# Nanobody variants against LAMTOR5

The target was late endosomal/lysosomal adaptor and MAPK and MTOR activator 5 (LAMTOR5): MENTLERLLDETLSNPGVVGVLCADKQGLCLSAKGTASPESSGIVVALSQQAALLKPETSTTPVICLESDKGNVLVKSHEGTTLVIHKMAVY

The starting nanobody, numbered sequentially along the chain, was: QLQLVESGGGLVQAGGSLRLSCTASGSTYDMGWFRQGPGKEREFVAYIKWDGSYTYYADSVKGRFTISRDNAKNTLYLQMNSLKSEDTAVYYCAAIDSIIYLPQVWGKGTRVTVSS

A model of the two together, with the target as the first chain:
Amino acid sequence: MENTLERLLDETLSNPGVVGVLCADKQGLCLSAKGTASPESSGIVVALSQQAALLKPETSTTPVICLESDKGNVLVKSHEGTTLVIHKMAVY
Amino acid sequence: QLQLVESGGGLVQAGGSLRLSCTASGSTYDMGWFRQGPGKEREFVAYIKWDGSYTYYADSVKGRFTISRDNAKNTLYLQMNSLKSEDTAVYYCAAIDSIIYLPQVWGKGTRVTVSS
């Protein structure tokens, strides 16, 4: 399981423009952080994902959250108690 | 306004070493080194937290490169050892936003060429 998580994060970090990735459990504990991502943010991102799930409480999945800015995008997705965060820098 | 100035780039033989510097004006920030090789997009190299308590390296440079900082001089360093031809790139320093963890301010870059 840990090898699979580490491989996924490494593959994600290798994509063009991706500068940071982070994975956390449902309690907000950082499981892994790579690149520019800091473990300190894991609690707030998990809380954000849990609140977003309330928008469609009838589904078993949380929505994908995209925070867009002129500096880049932050993508957040939770699946089965695990939250993945991807930091992708702007092309500009 | 934060400004970043890189220096220390140049031509070096494979297996050699080079030290890059980045001088920042103003406050202390989380910082990173990035590079852009010919025909490639800019890629992450190394990250250091503002107080130096945490560092992270791309797999391709781990064990060969060392990021460090001297906050008294507002200077970021990248010590590059055991250089390979694949390390040829323009190297950029960047100030990293501590909330969204994305580069906010970039230096103009310094060129590193590794010859065989």

All structures and binding effects described here were computed, and none was measured.

1. The first mutant changed binder tyrosine 101 to glycine. The tyrosine lay against target Ala37, Ser38, Ser41 and His87, and its backbone hydrogen-bonded to Thr36. By the model, the mutant was far more likely to bind, and it became the working design. Gly101 kept only the backbone bond. Elsewhere, binder Phe34 moved from target Val19 to Met89, binder Gln36 bonded to the backbone of target Tyr92, and binder Glu41 reached target Val91. Binder Asp59 also no longer sat near the like charge of target Asp10. Removing the ring probably let the whole nanobody seat better.

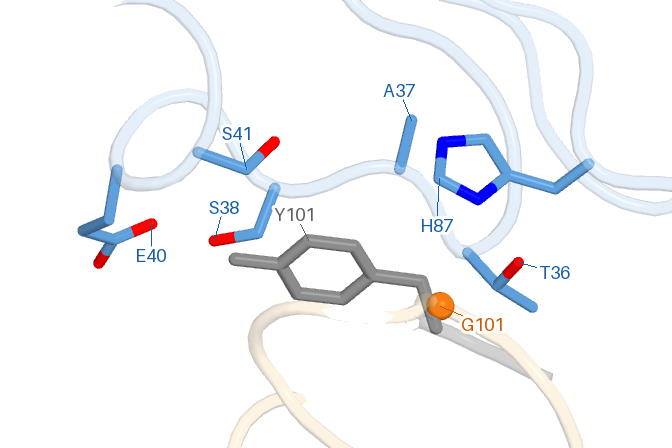
Tyrosine 101 to glycine, with the old side chain gray, the new residue orange, and target residues including Thr36, Ser41 and His87 blue. Here and below, any dashes link polar atoms that lie close in one sampled model; the description keeps to bonds found in a majority of the models.

2. Binder tyrosine 56, which rested on target Leu13, Lys34 and Gly35, was changed to aspartate. The model judged binding less likely. Asp56 kept Lys34 and hydrogen-bonded to the Gly35 backbone but lost Leu13, suggesting that a polar bond could not replace the ring's hydrophobic contact.

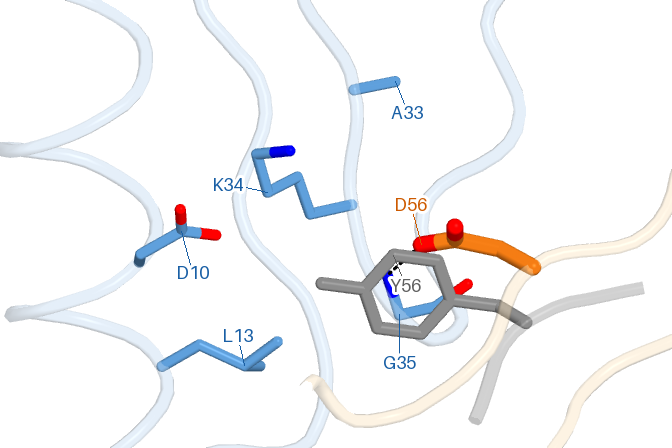
Tyrosine 56 to aspartate, beside target Leu13, Lys34 and Gly35.

3. The swap of binder tyrosine 54 to histidine replaced a ring that only grazed target Ala33, Lys34 and Gly35. Predicted binding was about the same, and the tyrosine stayed. His54 touched target Pro39, but this peripheral side chain seemed to matter little.

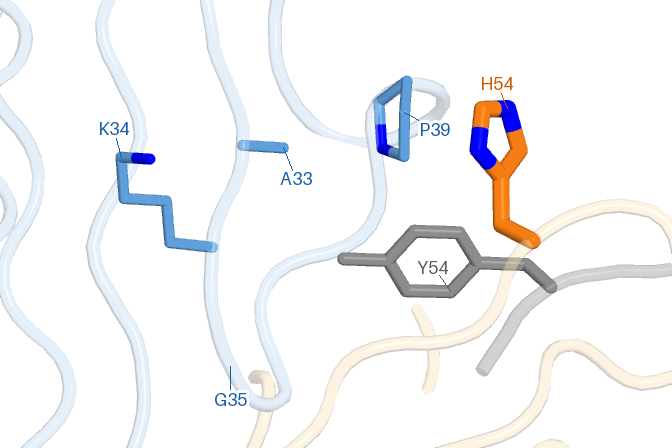
Tyrosine 54 to histidine, with target Ala33, Lys34, Gly35 and Pro39.

4. Binder leucine 102 went to phenylalanine. The leucine nestled against target Gly72, His87, Lys88 and Met89. This mutant was far less likely to bind, by the model. No reliable arrangement of the complex emerged, so there were no contacts to explain the loss.

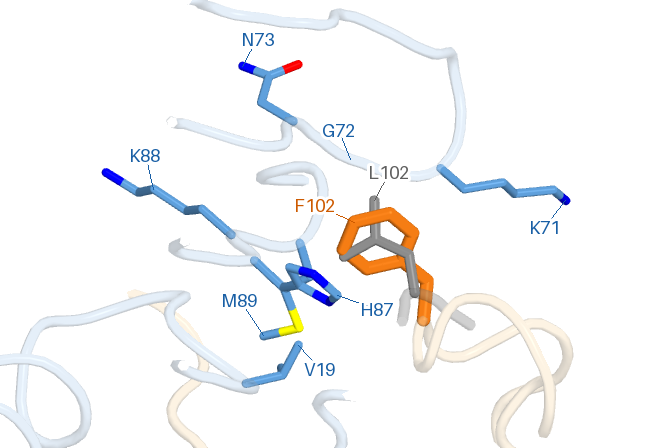
Leucine 102 to phenylalanine, among target Gly72, His87, Lys88 and Met89.

5. Changing binder leucine 102 to threonine put a smaller, polar residue against the same target patch. The predicted chance of binding fell sharply. Thr102 kept the leucine's partners and bonded to the backbone of target Lys71, but binder Phe34, Gln36 and Glu41 lost their holds on target Met89, Tyr92 and Val91. Threonine may have filled the site too poorly to keep the nanobody seated.

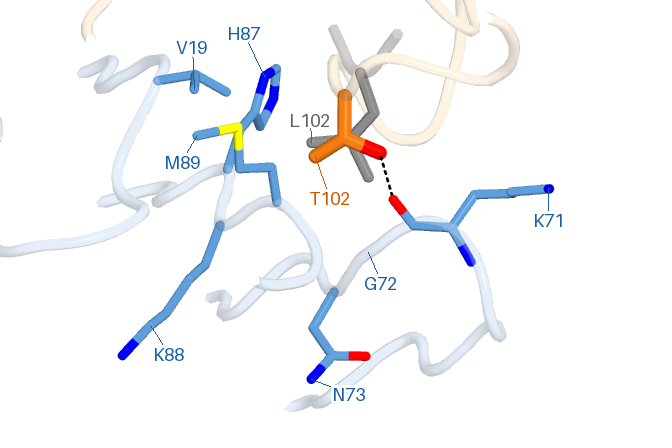
Leucine 102 to threonine, near target Lys71, Gly72 and Met89.

6. Binder isoleucine 96, in contact with target Thr36, was shortened to valine. The model saw no real difference, and the swap was not carried forward. Val96 still reached Thr36, so the extra carbon appeared dispensable.

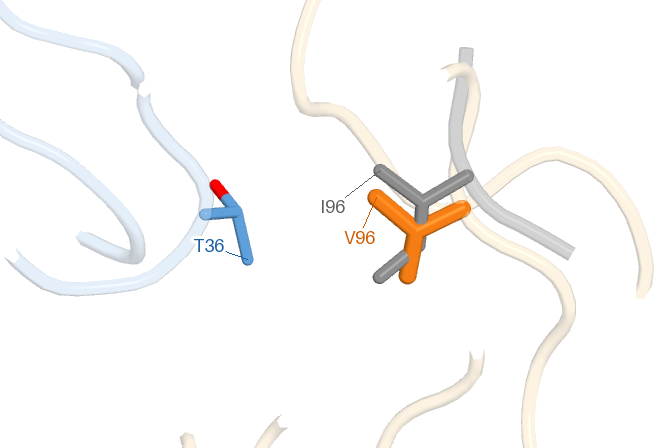
Isoleucine 96 to valine, next to target Thr36.

7. The next swap was binder isoleucine 100 to leucine, at a residue whose backbone hydrogen-bonded to target His87. Binding was predicted to be about as likely, and isoleucine remained. Leu100 kept the bond and added contact with target Val74, while binder Leu102 lost target Met89. The backbone bond probably mattered more than the side chain's branching.

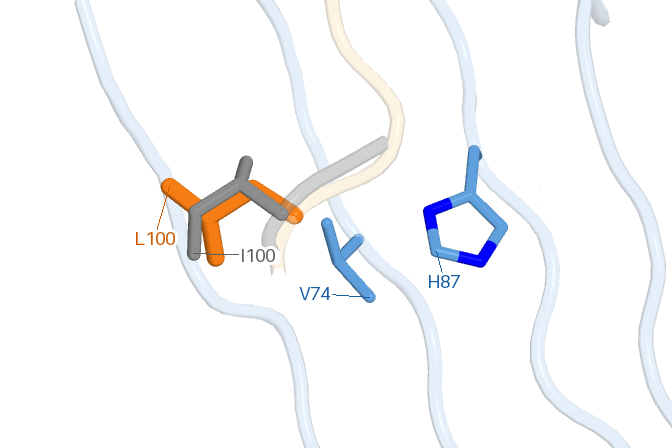
Isoleucine 100 to leucine, with target Val74 and His87.

8. Binder leucine 102 was changed to aspartate where it met target Gly72, His87, Lys88 and Met89. The model rated the mutant much less likely to bind and could not place it with confidence. Despite the nearby lysine, burying a short, charged group here was plausibly costly.

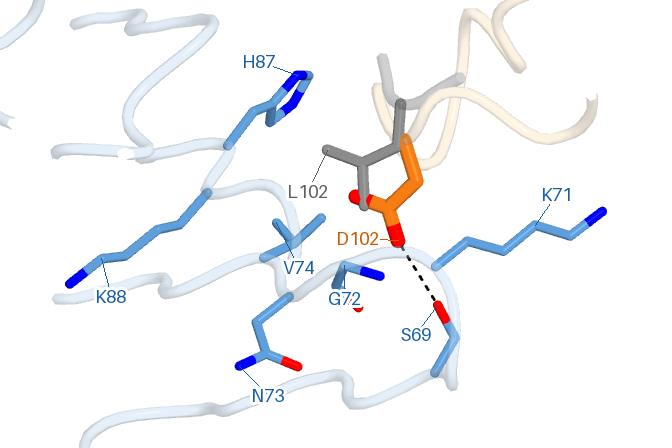
Leucine 102 to aspartate, near target Lys71, Gly72, His87 and Lys88.

9. Binder tyrosine 47, which covered target Gly35 and Thr36, became leucine. The computed likelihood of binding hardly moved, and the working design was unchanged. Leu47 covered both residues, so an aromatic ring seemed unnecessary for that contact. Binder Tyr54 and Ser98 gained hydrogen bonds to target Gly35 and Ser38, while the losses included the salt bridge from binder Lys49 to target Glu40.

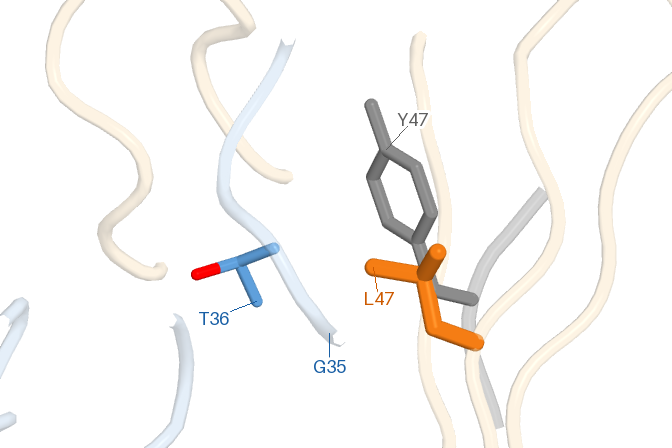
Tyrosine 47 to leucine, by target Gly35 and Thr36.

10. Swapping binder tyrosine 56 to proline removed the aromatic ring from target Leu13, Lys34 and Gly35. Binding became far less likely in the model. Pro56 merely brushed Gly35, and binder Phe34, Gln36 and Glu41 came away from the target's C-terminal end. Besides losing the packing, proline may have distorted the binder's backbone.

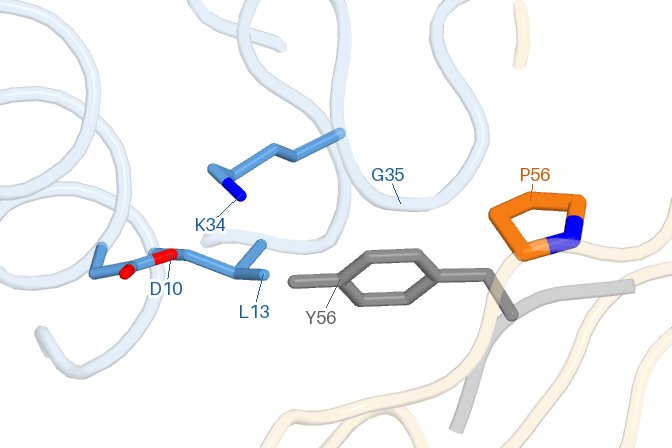
Tyrosine 56 to proline, with target Asp10, Leu13, Lys34 and Gly35.

11. Binder lysine 49, the salt-bridge partner of target Glu40, was changed to arginine. The model found this mutant about equally likely to bind, and lysine was retained. Arg49 lost the bridge and only skimmed target Pro39, which implied that the charge pair contributed little.

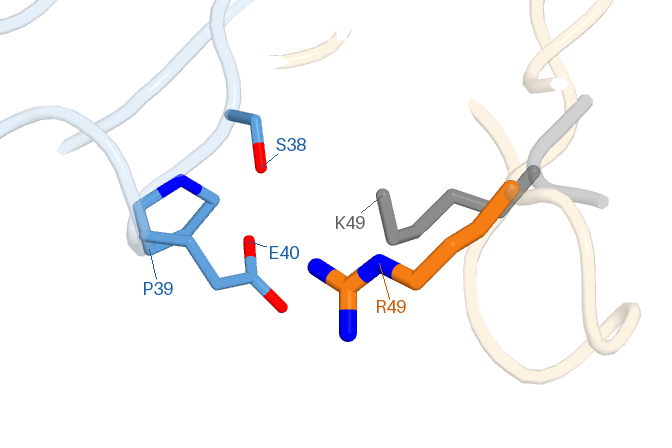
Lysine 49 to arginine, near target Ser38, Pro39 and Glu40.

12. Another mutant took binder tyrosine 56 to arginine, at its contact with target Leu13, Lys34 and Gly35. It was less likely to bind, by the model. Arg56 lay along target Ala33 and Lys34 and bonded to the backbones of Gly35 and Ala37. Like aspartate and proline, it missed Leu13, again pointing to the value of that hydrophobic contact.

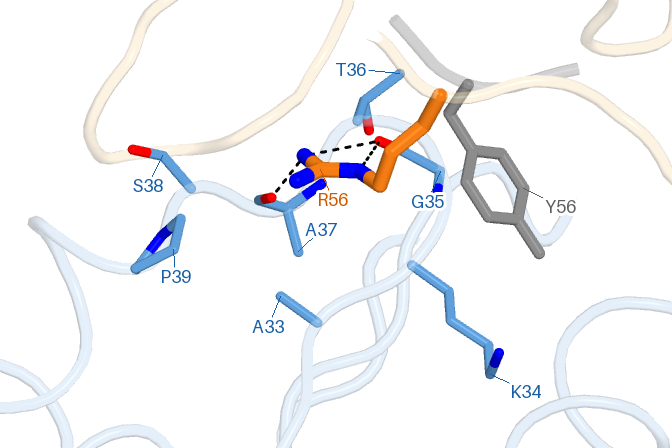
Tyrosine 56 to arginine, alongside target Ala33 through Pro39.

13. Binder glycine 101, whose only contact was its backbone bond to target Thr36, was changed to leucine. The model made binding far less likely and gave no dependable structure for the complex. Since tyrosine also fared much worse than glycine, the position probably had little room or needed glycine's backbone freedom.

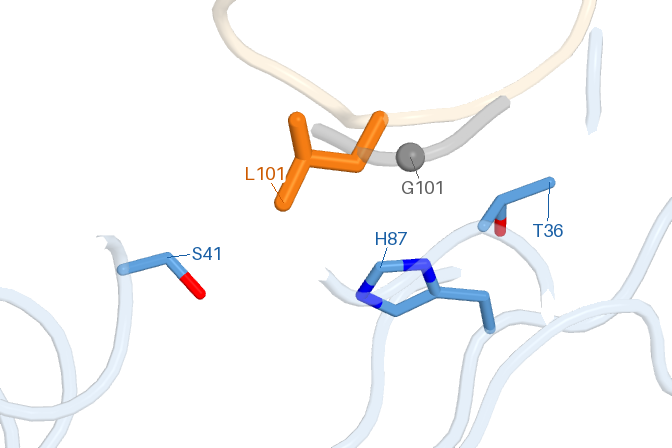
Glycine 101 to leucine, with target Thr36, Ser41 and His87.

14. Binder isoleucine 96 went to proline, replacing a side chain that leaned on target Thr36. A large drop in predicted binding followed. Pro96 made no consistent target contact, and binder Gly101 lost its backbone bond to Thr36. Given that valine was tolerated, proline likely reshaped the binder's CDR3 loop, and new contacts elsewhere along it did not compensate.

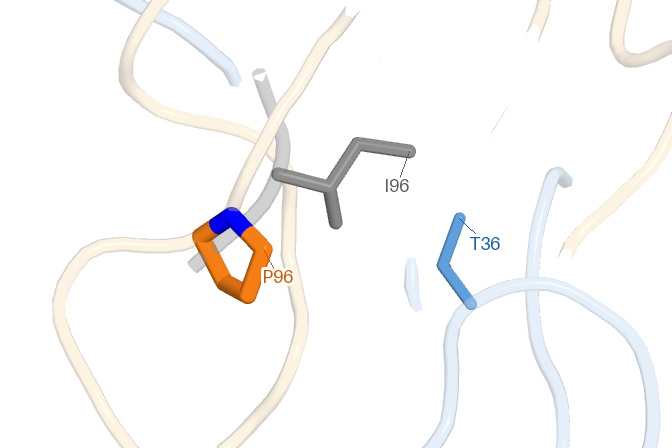
Isoleucine 96 to proline, next to target Thr36.

15. The swap of binder tyrosine 47 to phenylalanine removed the hydroxyl from the ring over target Gly35 and Thr36. By the model, this mutant was more likely to bind, and it became the working design, with Gly101 retained. Phe47 kept both contacts. Binder Tyr54 gained a bond to the backbone of target Gly35, but that also appeared in the neutral mutants 6 and 9, so the contacts did not fully explain the gain. Perhaps the site suited a ring with no polar group to bury.

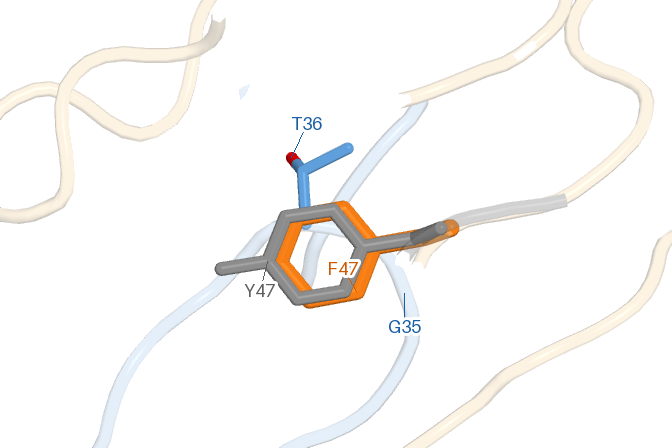
Tyrosine 47 to phenylalanine, by target Gly35 and Thr36.

16. Binder leucine 102 to threonine was tried again in the new working design, where the leucine still touched target Gly72, His87, Lys88 and Met89. Once more, the model found binding far less likely. Thr102 bonded to the backbone of target Lys71, and binder Phe34, Gln36 and Glu41 lost the same contacts as in mutant 5. Phe47 apparently could not offset the poorer fit.

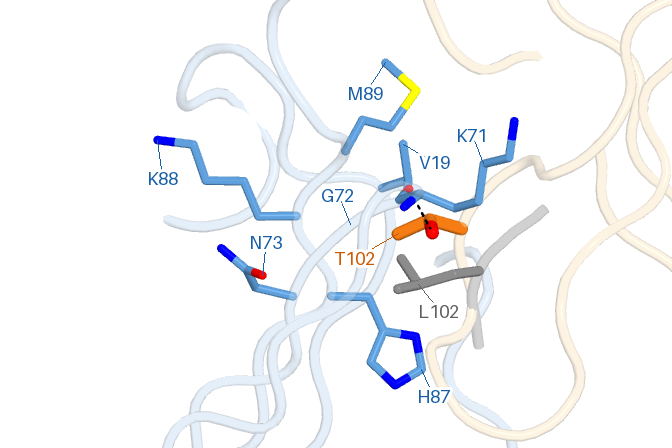
Leucine 102 to threonine in the Phe47 design, near target Lys71, Gly72 and Met89.

17. Binder proline 103, only lightly in touch with target Lys71 and Met89, was changed to glutamine. The mutant was much less likely to bind, according to the model, which found no trustworthy placement for it. With so little direct contact to lose, the proline's role may have been to hold the loop's shape.

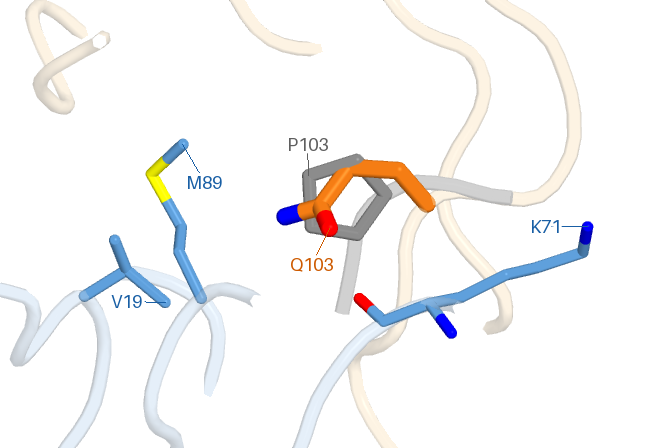
Proline 103 to glutamine, with target Val19, Lys71 and Met89.

18. Binder leucine 102, set against target Gly72, His87, Lys88 and Met89, became tyrosine. Predicted binding stayed about level, and leucine was kept. Tyr102 gave up target His87 but spread over Lys71 through Val74, Lys88 and Met89, and hydrogen-bonded to target Ser69 and the Gly72 backbone. Size alone therefore could not explain the phenylalanine result, and these polar bonds may have paid for accommodating a ring.

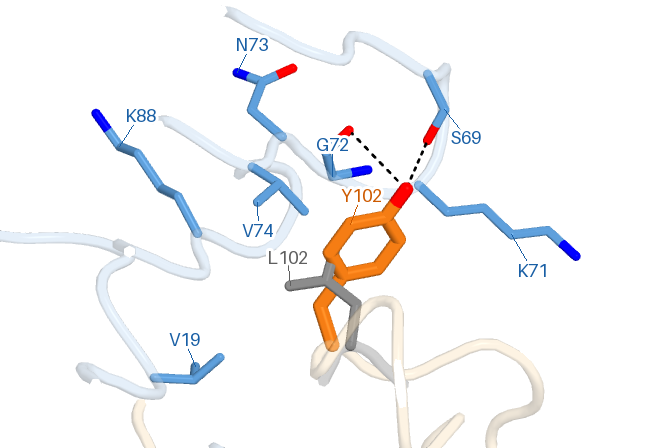
Leucine 102 to tyrosine, among target Ser69, Lys71 through Val74, and Lys88.

The best design overall carried tyrosine 101 to glycine and tyrosine 47 to phenylalanine, and by the model it was far more likely to bind than the start. Its sequence was: QLQLVESGGGLVQAGGSLRLSCTASGSTYDMGWFRQGPGKEREFVAFIKWDGSYTYYADSVKGRFTISRDNAKNTLYLQMNSLKSEDTAVYYCAAIDSIIGLPQVWGKGTRVTVSS

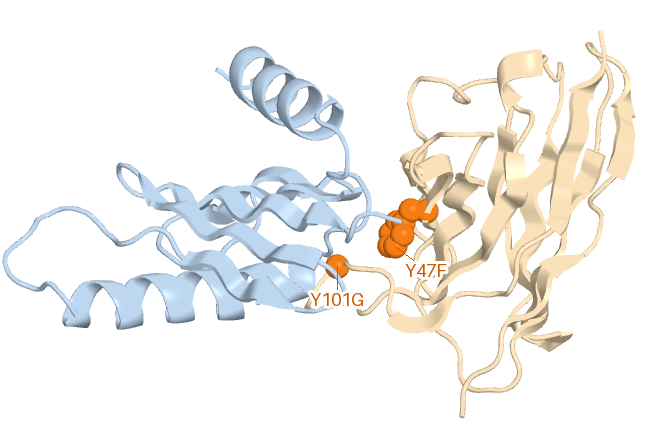
The final complex, with the target pale blue, the binder pale orange, and the changed positions 47 and 101 as orange spheres.

The predictions favored a binder whose CDR3 lay close against the target, with backbone bonds from binder positions 100 and 101 to target His87 and Thr36. That loop did best with glycine at 101, proline at 103, a branched hydrophobic residue at 96, and leucine or a hydrogen-bonding tyrosine at 102. Outside it, they favored phenylalanine at 47 over target Gly35 and Thr36, and tyrosine at 56 reaching target Leu13. Binder Phe34, Gln36, Glu41, Arg42 and Trp106 held target Met89, Val91 and Tyr92 in the modelled complex, though none was swapped directly.

Binder positions 49, 54 and 100 each tolerated a conservative swap. The predictions disfavored bulk at 101, proline at 56 or 96, charged residues at 56, glutamine at 103, and threonine, aspartate or phenylalanine at 102. At 56 and 102, an added hydrogen bond did not make up for lost packing.